A histidine, set between a glutamate and a proline at the end of a helix, marks the site on this target, the bacillithiol system redox-active protein YtxJ from an Acidobacteriota bacterium. The binder is a 120-residue nanobody. Every structure here is computed, and every effect on binding is a prediction, not a measurement.

Target sequence: MTTYQEIESKTKLEELIRSTREHPLLIFKHSNSCGISNRAFDEFQKYLDTPESASVGNYVIVVQNSREASDELERLTGIRHESPQAILVNKGKAIWSDSHMALKKGLLLDALKNLSL

Starting nanobody: QVQLQESGGGLVQPGGSLRLSCTASESNFKGVGMGWYRQISGKERELVARILLVGSLTDYSDSVKGRFTITRDNTKNTVYLQMNSLKRGDTAVYYCNAVERRNGDLTTIWGQGTQVTVSS

Predicted complex (target, then binder):
């Protein structure tokens, strides 16, 4: 079972994006007052139970807890903000993203295949 | 905290080959990935090759694709970098790293580096 950490600041997010030069990250944007986001977050937790999830750093931005981190992720990646949203970041760039109802365990696992391209 | 043991550097002629190895010292190392990076004199450290330890997914810089191969031996917590068709531009200090997960956060541990010199 893989654990995750919450990104609660703009500074931590910037540090993490730079660190993708060494290791890829899957970043999940979550709105904890939204039913669609809560269902997607349950799917993200199922994804974390897989061995494949251990191949990346897994992080969460709860938009209500840090809008600055959410906005900075949009600025650094150029990916329009959505919630729920998942973004795979490698070498400082978003290499995959998806949002809303599509965010299921299987889609998150398939996203990791983008690391081998 | 894991420690890394690197070996295999040296002097080689253009077109030659070298094999680097890097071993993580703890028997229960549970890492996200291991990789090779290089610092060419006067430049920032750059990715050469890395391997994600789950799924054995590899990633290479464009400058080494087709010439370098990263492999792993899970039984020894060791990764290898086979460097073929070496060019003068490959001269650098090569660093192994390992990325480990601690309480959901990632940390990177670096080796001391090994010199690779490609010279005629």
């Amino acid at each position: 079972m893989t654990t995750y950490q919450e990104i609660e600041s703009k500074t931590k997010l910037e540090e993490l994006i730079r660190s993708t030069r060494e290791h890829p990250l899957l970043i999940f944007k979550h709105s904890n007052s939204c039913g669609i986001s809560n269902r997607a977050f349950d799917e993200f937790q199922k994804y974390l139970d897989t061995p494949e999830s251990a191949s990346v750093g897994n992080y969460v931005i709860v938009v209500q807890n840090s809008r600055e981190a959410s906005d900075e992720l949009e600025r650094l990646t150029g990916i329009r903000h959505e919630s729920p949203q998942a973004i795979l970041v490698n070498k400082g760039k978003a290499i995959w993203s998806d949002s809303h109802m599509a965010l299921k365990k299987g889609l998150l696992l398939d996203a990791l295949k983008n690391l081998s391209l | 905290q894991v420690q890394l043991q690197e070996s295999g550097g040296g002097l080689v002629q253009p077109g030659g080959s070298l094999r680097l190895s890097c071993t993580a010292s703890e028997s229960n190392f549970k890492g996200v990935g291991m990789g090779w990076y290089r610092q060419i004199s006067g430049k920032e450290r750059e990715l050469v090759a890395r391997i994600l330890l789950v799924g054995s997914l590899t990633d290479y810089s464009d400058s080494v694709k087709g010439r370098f191969t990263i492999t792993r031996d899970n039984t020894k917590n060791t990764v290898y970098l086979q460097m073929n068709s070496l060019k003068r531009g490959d001269t650098a200090v090569y660093y192994c790293n390992a990325v480990e997960r601690r309480n959901g956060d990632l940390t990177t541990i670096w080796g001391q580096g090994t010199q690779v010199t490609v010279s005629s």

Numbering runs sequentially along each chain, without an antibody scheme. Target residues are labelled as such, and all others belong to the binder. Each variant is built on, and compared with, the working design, meaning the best so far.

## Variant 1: positions 52 and 104

What happens with L52F in CDR2 and G104P in CDR3?

Result: Predicted binding is essentially unchanged, and neither substitution is kept. The nanobody adopts another pose. L52 lies against target P24 and S55, whereas F52 meets target A54 and V56. G104 makes a backbone hydrogen bond to target T3, while P104 only grazes target K113 and S116.

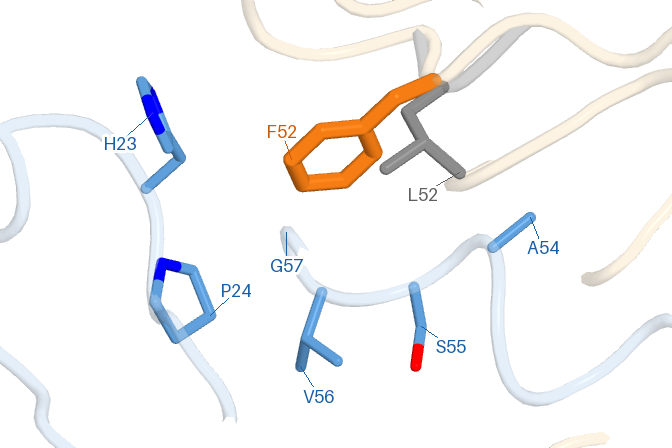
L52F near target P24, A54, S55 and V56, with the old binder laid onto the new pose, the old side chain gray, the new one orange and target residues blue. These views use one predicted model apiece and draw its polar contacts as dashes; some don't hold up in repeat predictions, and the text doesn't count them.

## Variant 2: positions 52 and 105

How does L52M fare with D105N in CDR3?

Result: The pair is predicted to diminish binding and is dropped. No reliable pose emerges. Methionine is more flexible than the leucine beside target P24, and asparagine lacks the charge for D105's salt bridge to target K12. Either could matter.

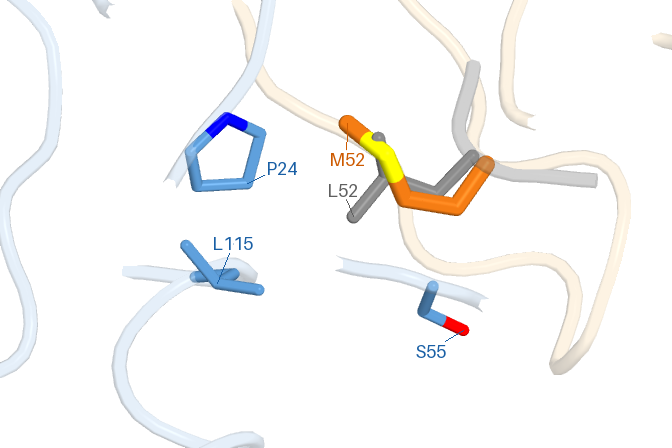
L52M with target P24, S55 and L115.

## Variant 3: positions 57 and 99

What follows from L57F in CDR2 and V99E in CDR3?

Result: Together they are predicted to diminish binding sharply, so the starting design stays. L57 rests against target L115 and V99 against target H23, but the variant cannot be placed with confidence. The ring may crowd its neighbors, or the new acid may be repelled by target E22.

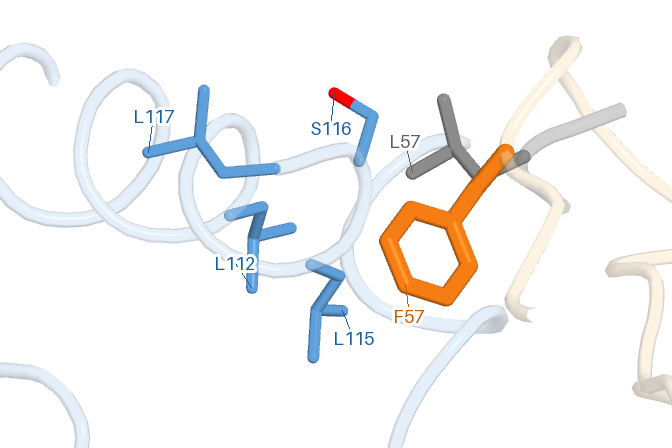
L57F near target L112, L115 and S116, with the variant laid onto the earlier pose.

## Variant 4: position 33

What does G33I do in CDR1?

Result: It is predicted to diminish binding greatly and is set aside. G33 has no consistent target contact, and the isoleucine variant has no dependable pose. A branched side chain may be hard to accommodate in this arrangement, though the contacts cannot show that.

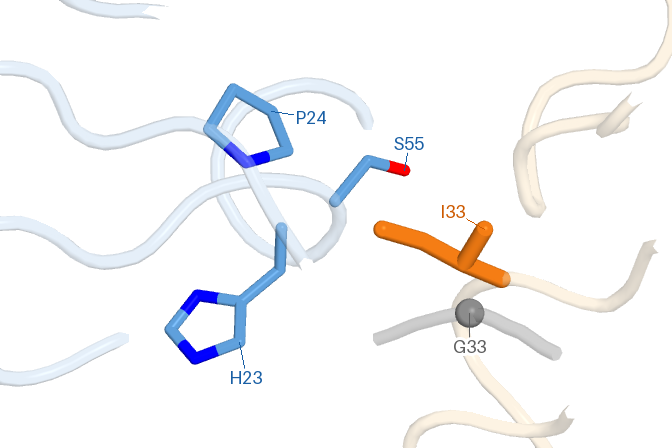
G33I with target H23, P24 and S55.

## Variant 5: positions 52 and 55

What comes of combining L52F and G55I in CDR2?

Result: The combination is predicted to boost binding, and both substitutions enter the working design. F52 keeps leucine's contact with target P24 and trades target S55 for target L115, a hydrophobic partner suited to a ring. Where glycine made no lasting contact, I55 lies against target E52 and S55.

Nearby, V32, V54 and L57 gain contacts with target A54, P51 and K113, respectively. CDR3 gives up the backbone hydrogen bonds from N103 and G104 and the D105 salt bridge. Broader nonpolar packing plausibly outweighs those losses, but neither substitution can take sole credit.

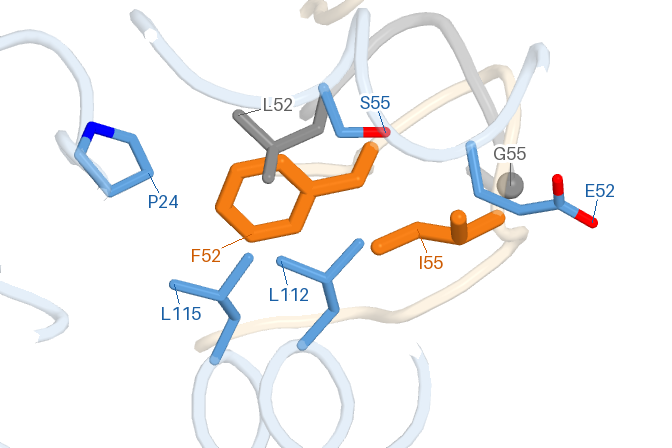
L52F and G55I with target P24, E52, S55 and L115.

## Variant 6: position 59

What is the effect of D59L in CDR2?

Result: This single change is predicted to diminish binding severely, and D59 stays. The aspartate forms a salt bridge with target K91, which leucine cannot do, and the variant's pose is uncertain. D59 may also offset the positive charge of R50, which sits close to the same lysine.

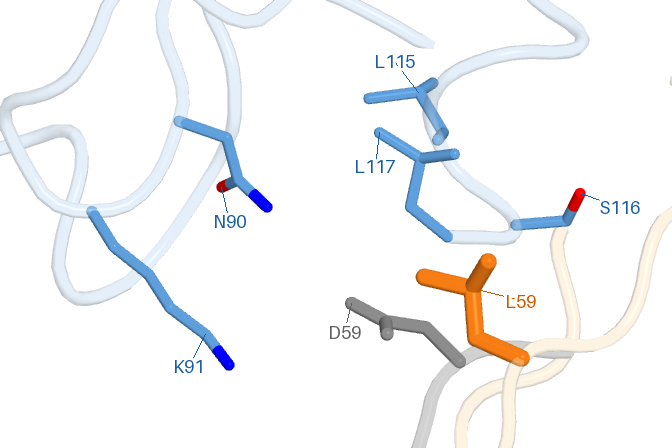
D59L with target N90, K91 and L115.

## Variant 7: positions 52 and 105

How do F52Y and D105G affect the design?

Result: They are predicted to diminish binding and are not adopted. Y52 touches target P24 and L115 just as F52 does, and R50 gains a hydrogen bond to the backbone of target E22. G105, however, only brushes target Q5, to which D105 hydrogen-bonds. That lost bond or a tyrosine hydroxyl in nonpolar surroundings could be the cost.

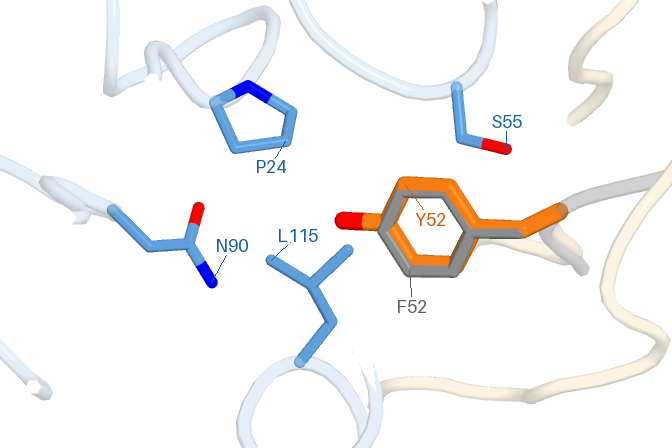
F52Y with target P24, N90 and L115.

## Variant 8: positions 52 and 101

What about F52I with R101Y in CDR3?

Result: The pair is predicted to diminish binding steeply and is discarded. No convincing pose remains. Isoleucine may not span target P24 and L115 as the ring does, and tyrosine may be too rigid to follow arginine's path along target T2 and A54.

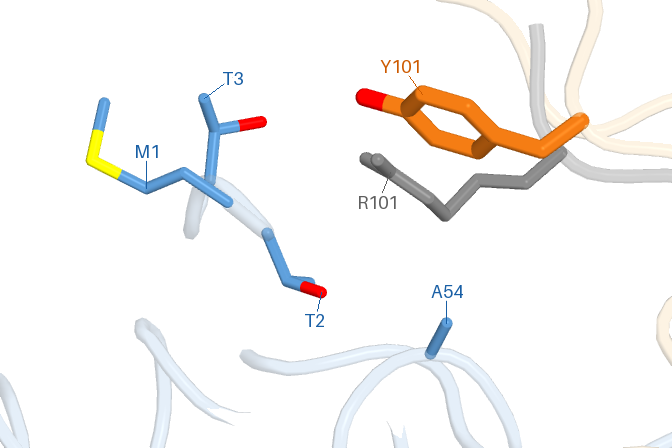
R101Y near target M1, T2, T3 and A54, with the variant laid onto the earlier pose.

## Variant 9: positions 50 and 101

What happens when R50G in CDR2 joins R101W?

Result: These substitutions are predicted to diminish binding heavily, and both arginines stay. Glycine removes the positive charge near target K91, but also the side chain that hydrogen-bonds to target N90. Tryptophan brings a bulky ring to the position beside target T2 and A54. Without a trustworthy pose, their effects cannot be separated.

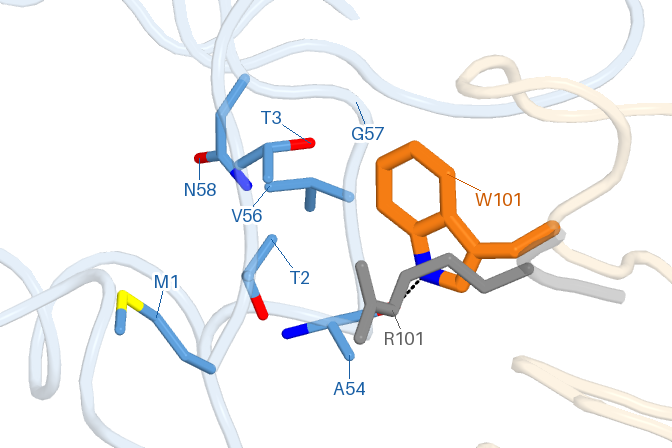
R101W with target T2, A54, V56 and G57.

## Variant 10: positions 32 and 55

How does the design respond to V32Y in CDR1 and I55G?

Result: The variant is predicted to diminish binding by a wide margin and is left behind. Its placement is unresolved. Glycine removes the side chain touching target E52 and S55, while tyrosine may be too large for valine's spot against target A54.

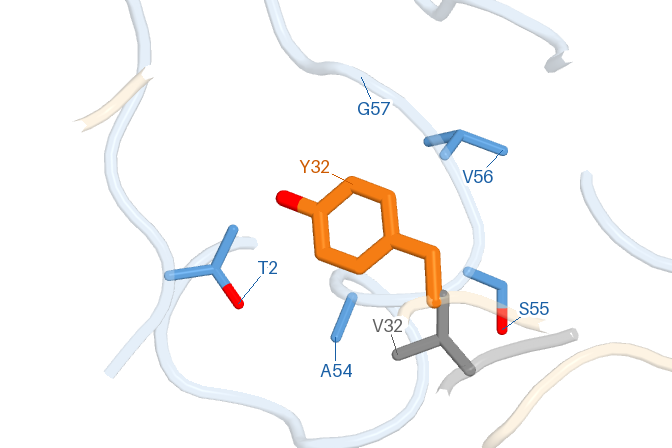
V32Y with target T2, A54 and S55.

## Variant 11: positions 50 and 99

What do R50Q and V99H bring?

Result: They are predicted to diminish binding drastically, so neither carries forward. Again the pose is unreliable. Glutamine can hydrogen-bond but may fall short of target N90, which R50 reaches. Histidine adds a polar ring where V99 only skims target E22.

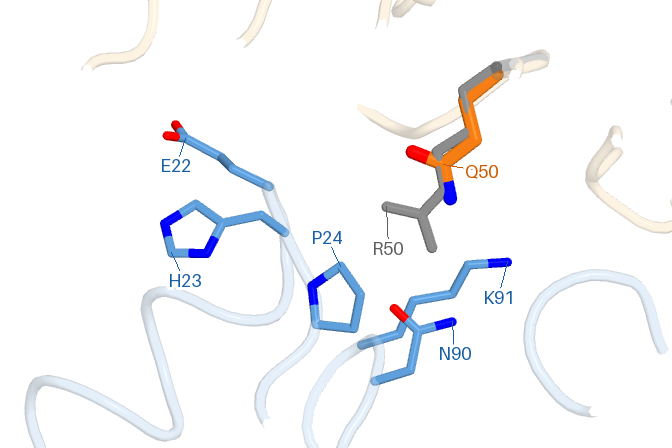
R50Q near target E22, N90 and K91, with the variant laid onto the earlier pose.

## Variant 12: positions 105 and 106

What is the outcome of D105A and L106I in CDR3?

Result: The two are predicted to diminish binding and are dropped. The nanobody docks differently. A105 has only a glancing contact with target S116 in place of the hydrogen bond to target Q5. I106 meets target S55 and L112, whereas L106 nestles among target H23, V56 and G57. Branching closer to the backbone may fit that niche poorly, but the lost aspartate could also explain the move.

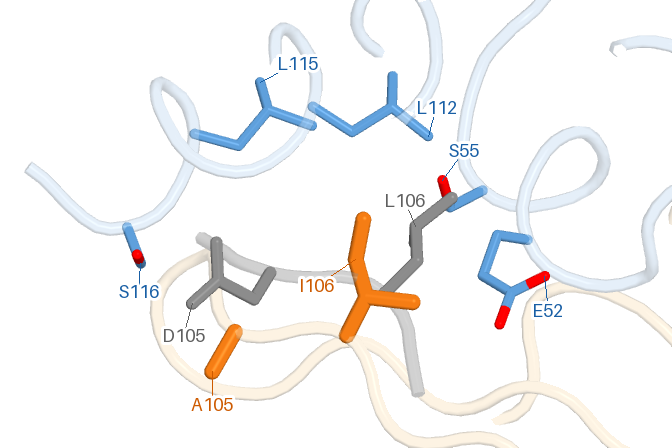
L106I and D105A near target S55, L112 and S116, with the old binder laid onto the new pose.

## Variant 13: position 50

What does R50K do alone?

Result: It is predicted to diminish binding greatly, and arginine stays. The pose shifts, and K50 hydrogen-bonds to target S53 and the backbone of target L48 and T50 instead of target N90. The framework loses Y37's hydrogen bond to the target E22 backbone and E44's salt bridge with target R21, and R101 leaves target T2. Positive charge alone seems insufficient: arginine's reach and forked hydrogen-bonding tip probably matter.

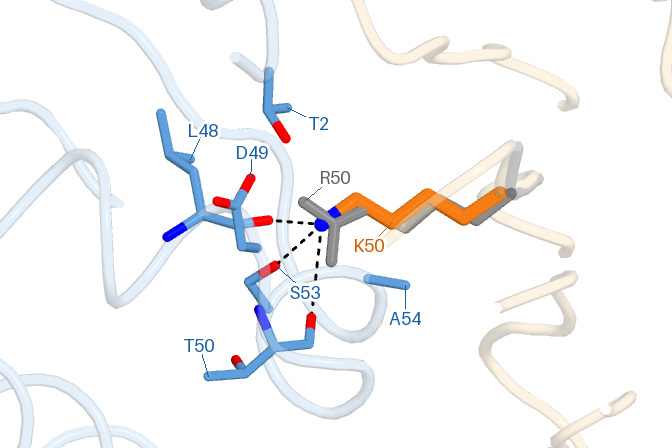
R50K near target L48, T50 and S53, with the old binder laid onto the new pose.

## Variant 14: position 105

How does D105K fare?

Result: The charge reversal is predicted to diminish binding sharply and is rejected. The hydrogen bond to target Q5 disappears, the pose changes, and K105 finds no regular partner. Along with the asparagine, glycine and alanine variants, this suggests that a short acidic side chain suits the position.

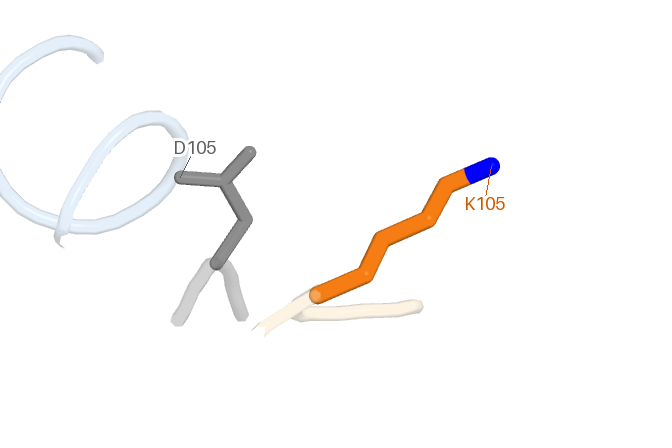
D105K, with the old binder laid onto the new pose and no target residue close enough to draw.

## Variant 15: position 33

What does G33I do in the present working design?

Result: Here it is predicted to boost binding, and it is kept. I33 rests against target H23, supplying nonpolar surface that glycine lacks. T108 gains packing against target E22, while Y37 loses its hydrogen bond to that residue's backbone.

The same substitution fares badly in variant 4, whose background differs only in lacking F52 and I55. Those residues may seat the nanobody so that isoleucine fits.

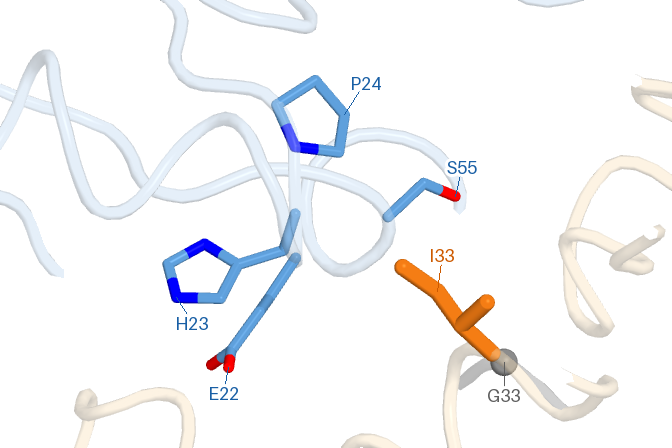
G33I with target E22, H23 and P24.

## Variant 16: positions 52 and 55

What follows from F52T and I55S?

Result: This pair is predicted to diminish binding severely, leaving the working design as it is. T52 touches target L117 instead of target P24 and L115. S55 lacks isoleucine's contact with target E52 and hardly reaches target S55. Some contacts appear elsewhere, but Y37's hydrogen bond to target R21 and D105's to target Q5 are lost. Small polar side chains probably leave this patch underfilled.

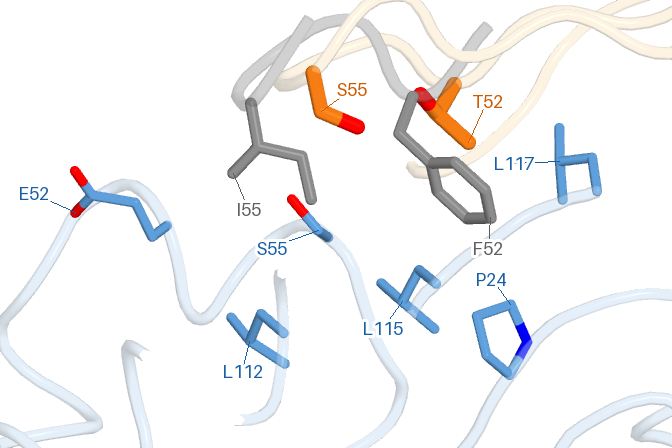
F52T and I55S with target P24, E52, S55, L115 and L117.

## Variant 17: positions 104 and 108

What happens with G104P and T108V in CDR3?

Result: Together they are predicted to boost binding, and both join the working design. G104 only grazes target T3 and Q5, whereas P104 sits against target Q5 and forms a backbone hydrogen bond with it. V108 gives up threonine's hydrogen bond to target E22 but keeps the packing, and N103 gains a hydrogen bond to the target M1 backbone. Proline may steady the loop in this pose, although neither substitution is tested alone.

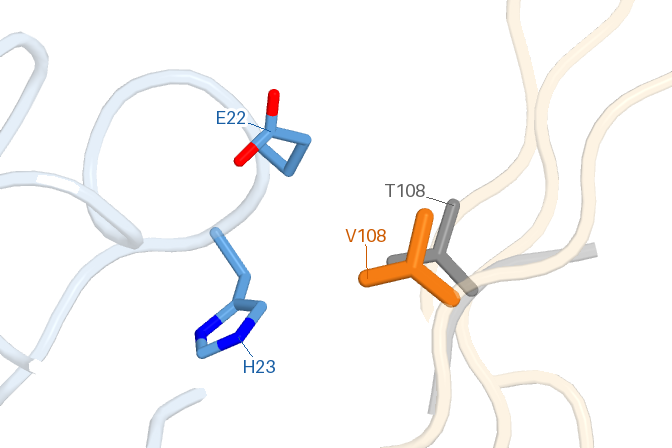
T108V with target E22 and H23.

## Variant 18: positions 55 and 99

How do I55V and V99Y perform?

Result: They are predicted to diminish binding heavily and are not retained. V55 still touches target E52. Y99 keeps valine's contact with target H23 and adds packing and hydrogen bonds to target E22, and N103 gains contacts too. However, I33 leaves target H23, and the hydrogen bonds from Y37 to target R21 and from P104 to target Q5 break. The larger ring may be displacing its neighbors.

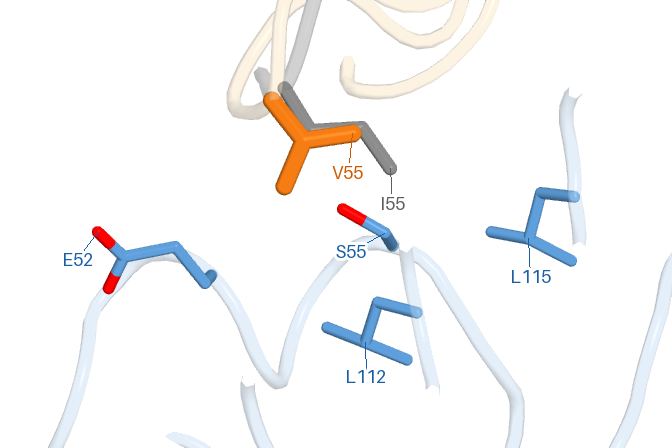
I55V with target E52, S55, L112 and L115.

## Variant 19: positions 103 and 108

What comes of N103Q and V108F in CDR3?

Result: The pair is predicted to diminish binding steeply and is set aside. Q103 preserves the hydrogen bond to the target M1 backbone, and F108 extends valine's contact from target E22 to target H23. Yet the same I33, Y37 and P104 contacts vanish as in variant 18, suggesting that a ring beside these target residues crowds the interface.

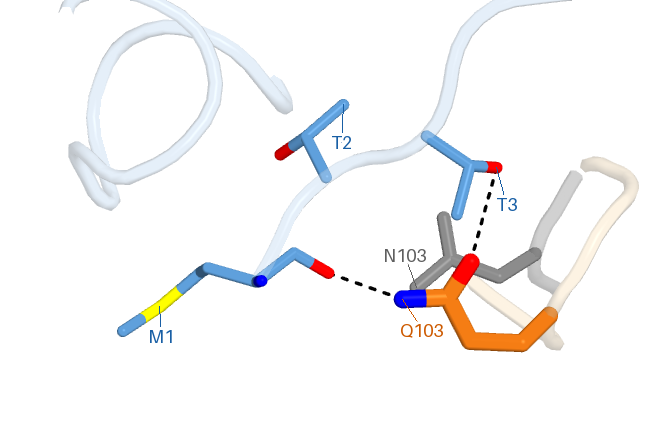
N103Q with target M1, T2 and T3.

## What the target wants

The best design overall is variant 17, carrying G33I, L52F, G55I, G104P and T108V. Its modelled interface is confident, and it is predicted to bind far better than the starting nanobody.

Final sequence: QVQLQESGGGLVQPGGSLRLSCTASESNFKGVIMGWYRQISGKERELVARIFLVISLTDYSDSVKGRFTITRDNTKNTVYLQMNSLKRGDTAVYYCNAVERRNPDLTVIWGQGTQVTVSS

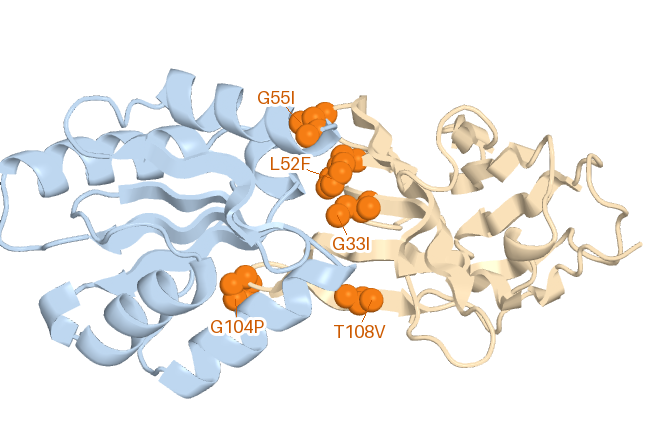
The final complex, with the target pale blue, the binder pale orange and side chains that differ from the start as orange spheres.

The predictions favor modest aliphatic side chains around target E22 and H23: V99, L106, V108 and, once F52 and I55 are present, I33. In CDR2 they favor phenylalanine at 52, spanning target P24 and L115, together with isoleucine at 55 against target E52.

The favored polar anchors are R50 at target N90, D59 at target K91 and D105 at target Q5, each supported by a single substitution. Framework Y37 bonds to the target R21 backbone, R101 lies along target T2 and A54, and P104 meets target Q5, though the evidence does not isolate these three.

The predictions argue against lysine at 50 or 105, leucine at 59, and shrinking 52 and 55 to small polar residues. Rings at 32, 57, 99, 101 or 108 also warrant caution, since every paired variant that places one there is predicted to bind much more weakly.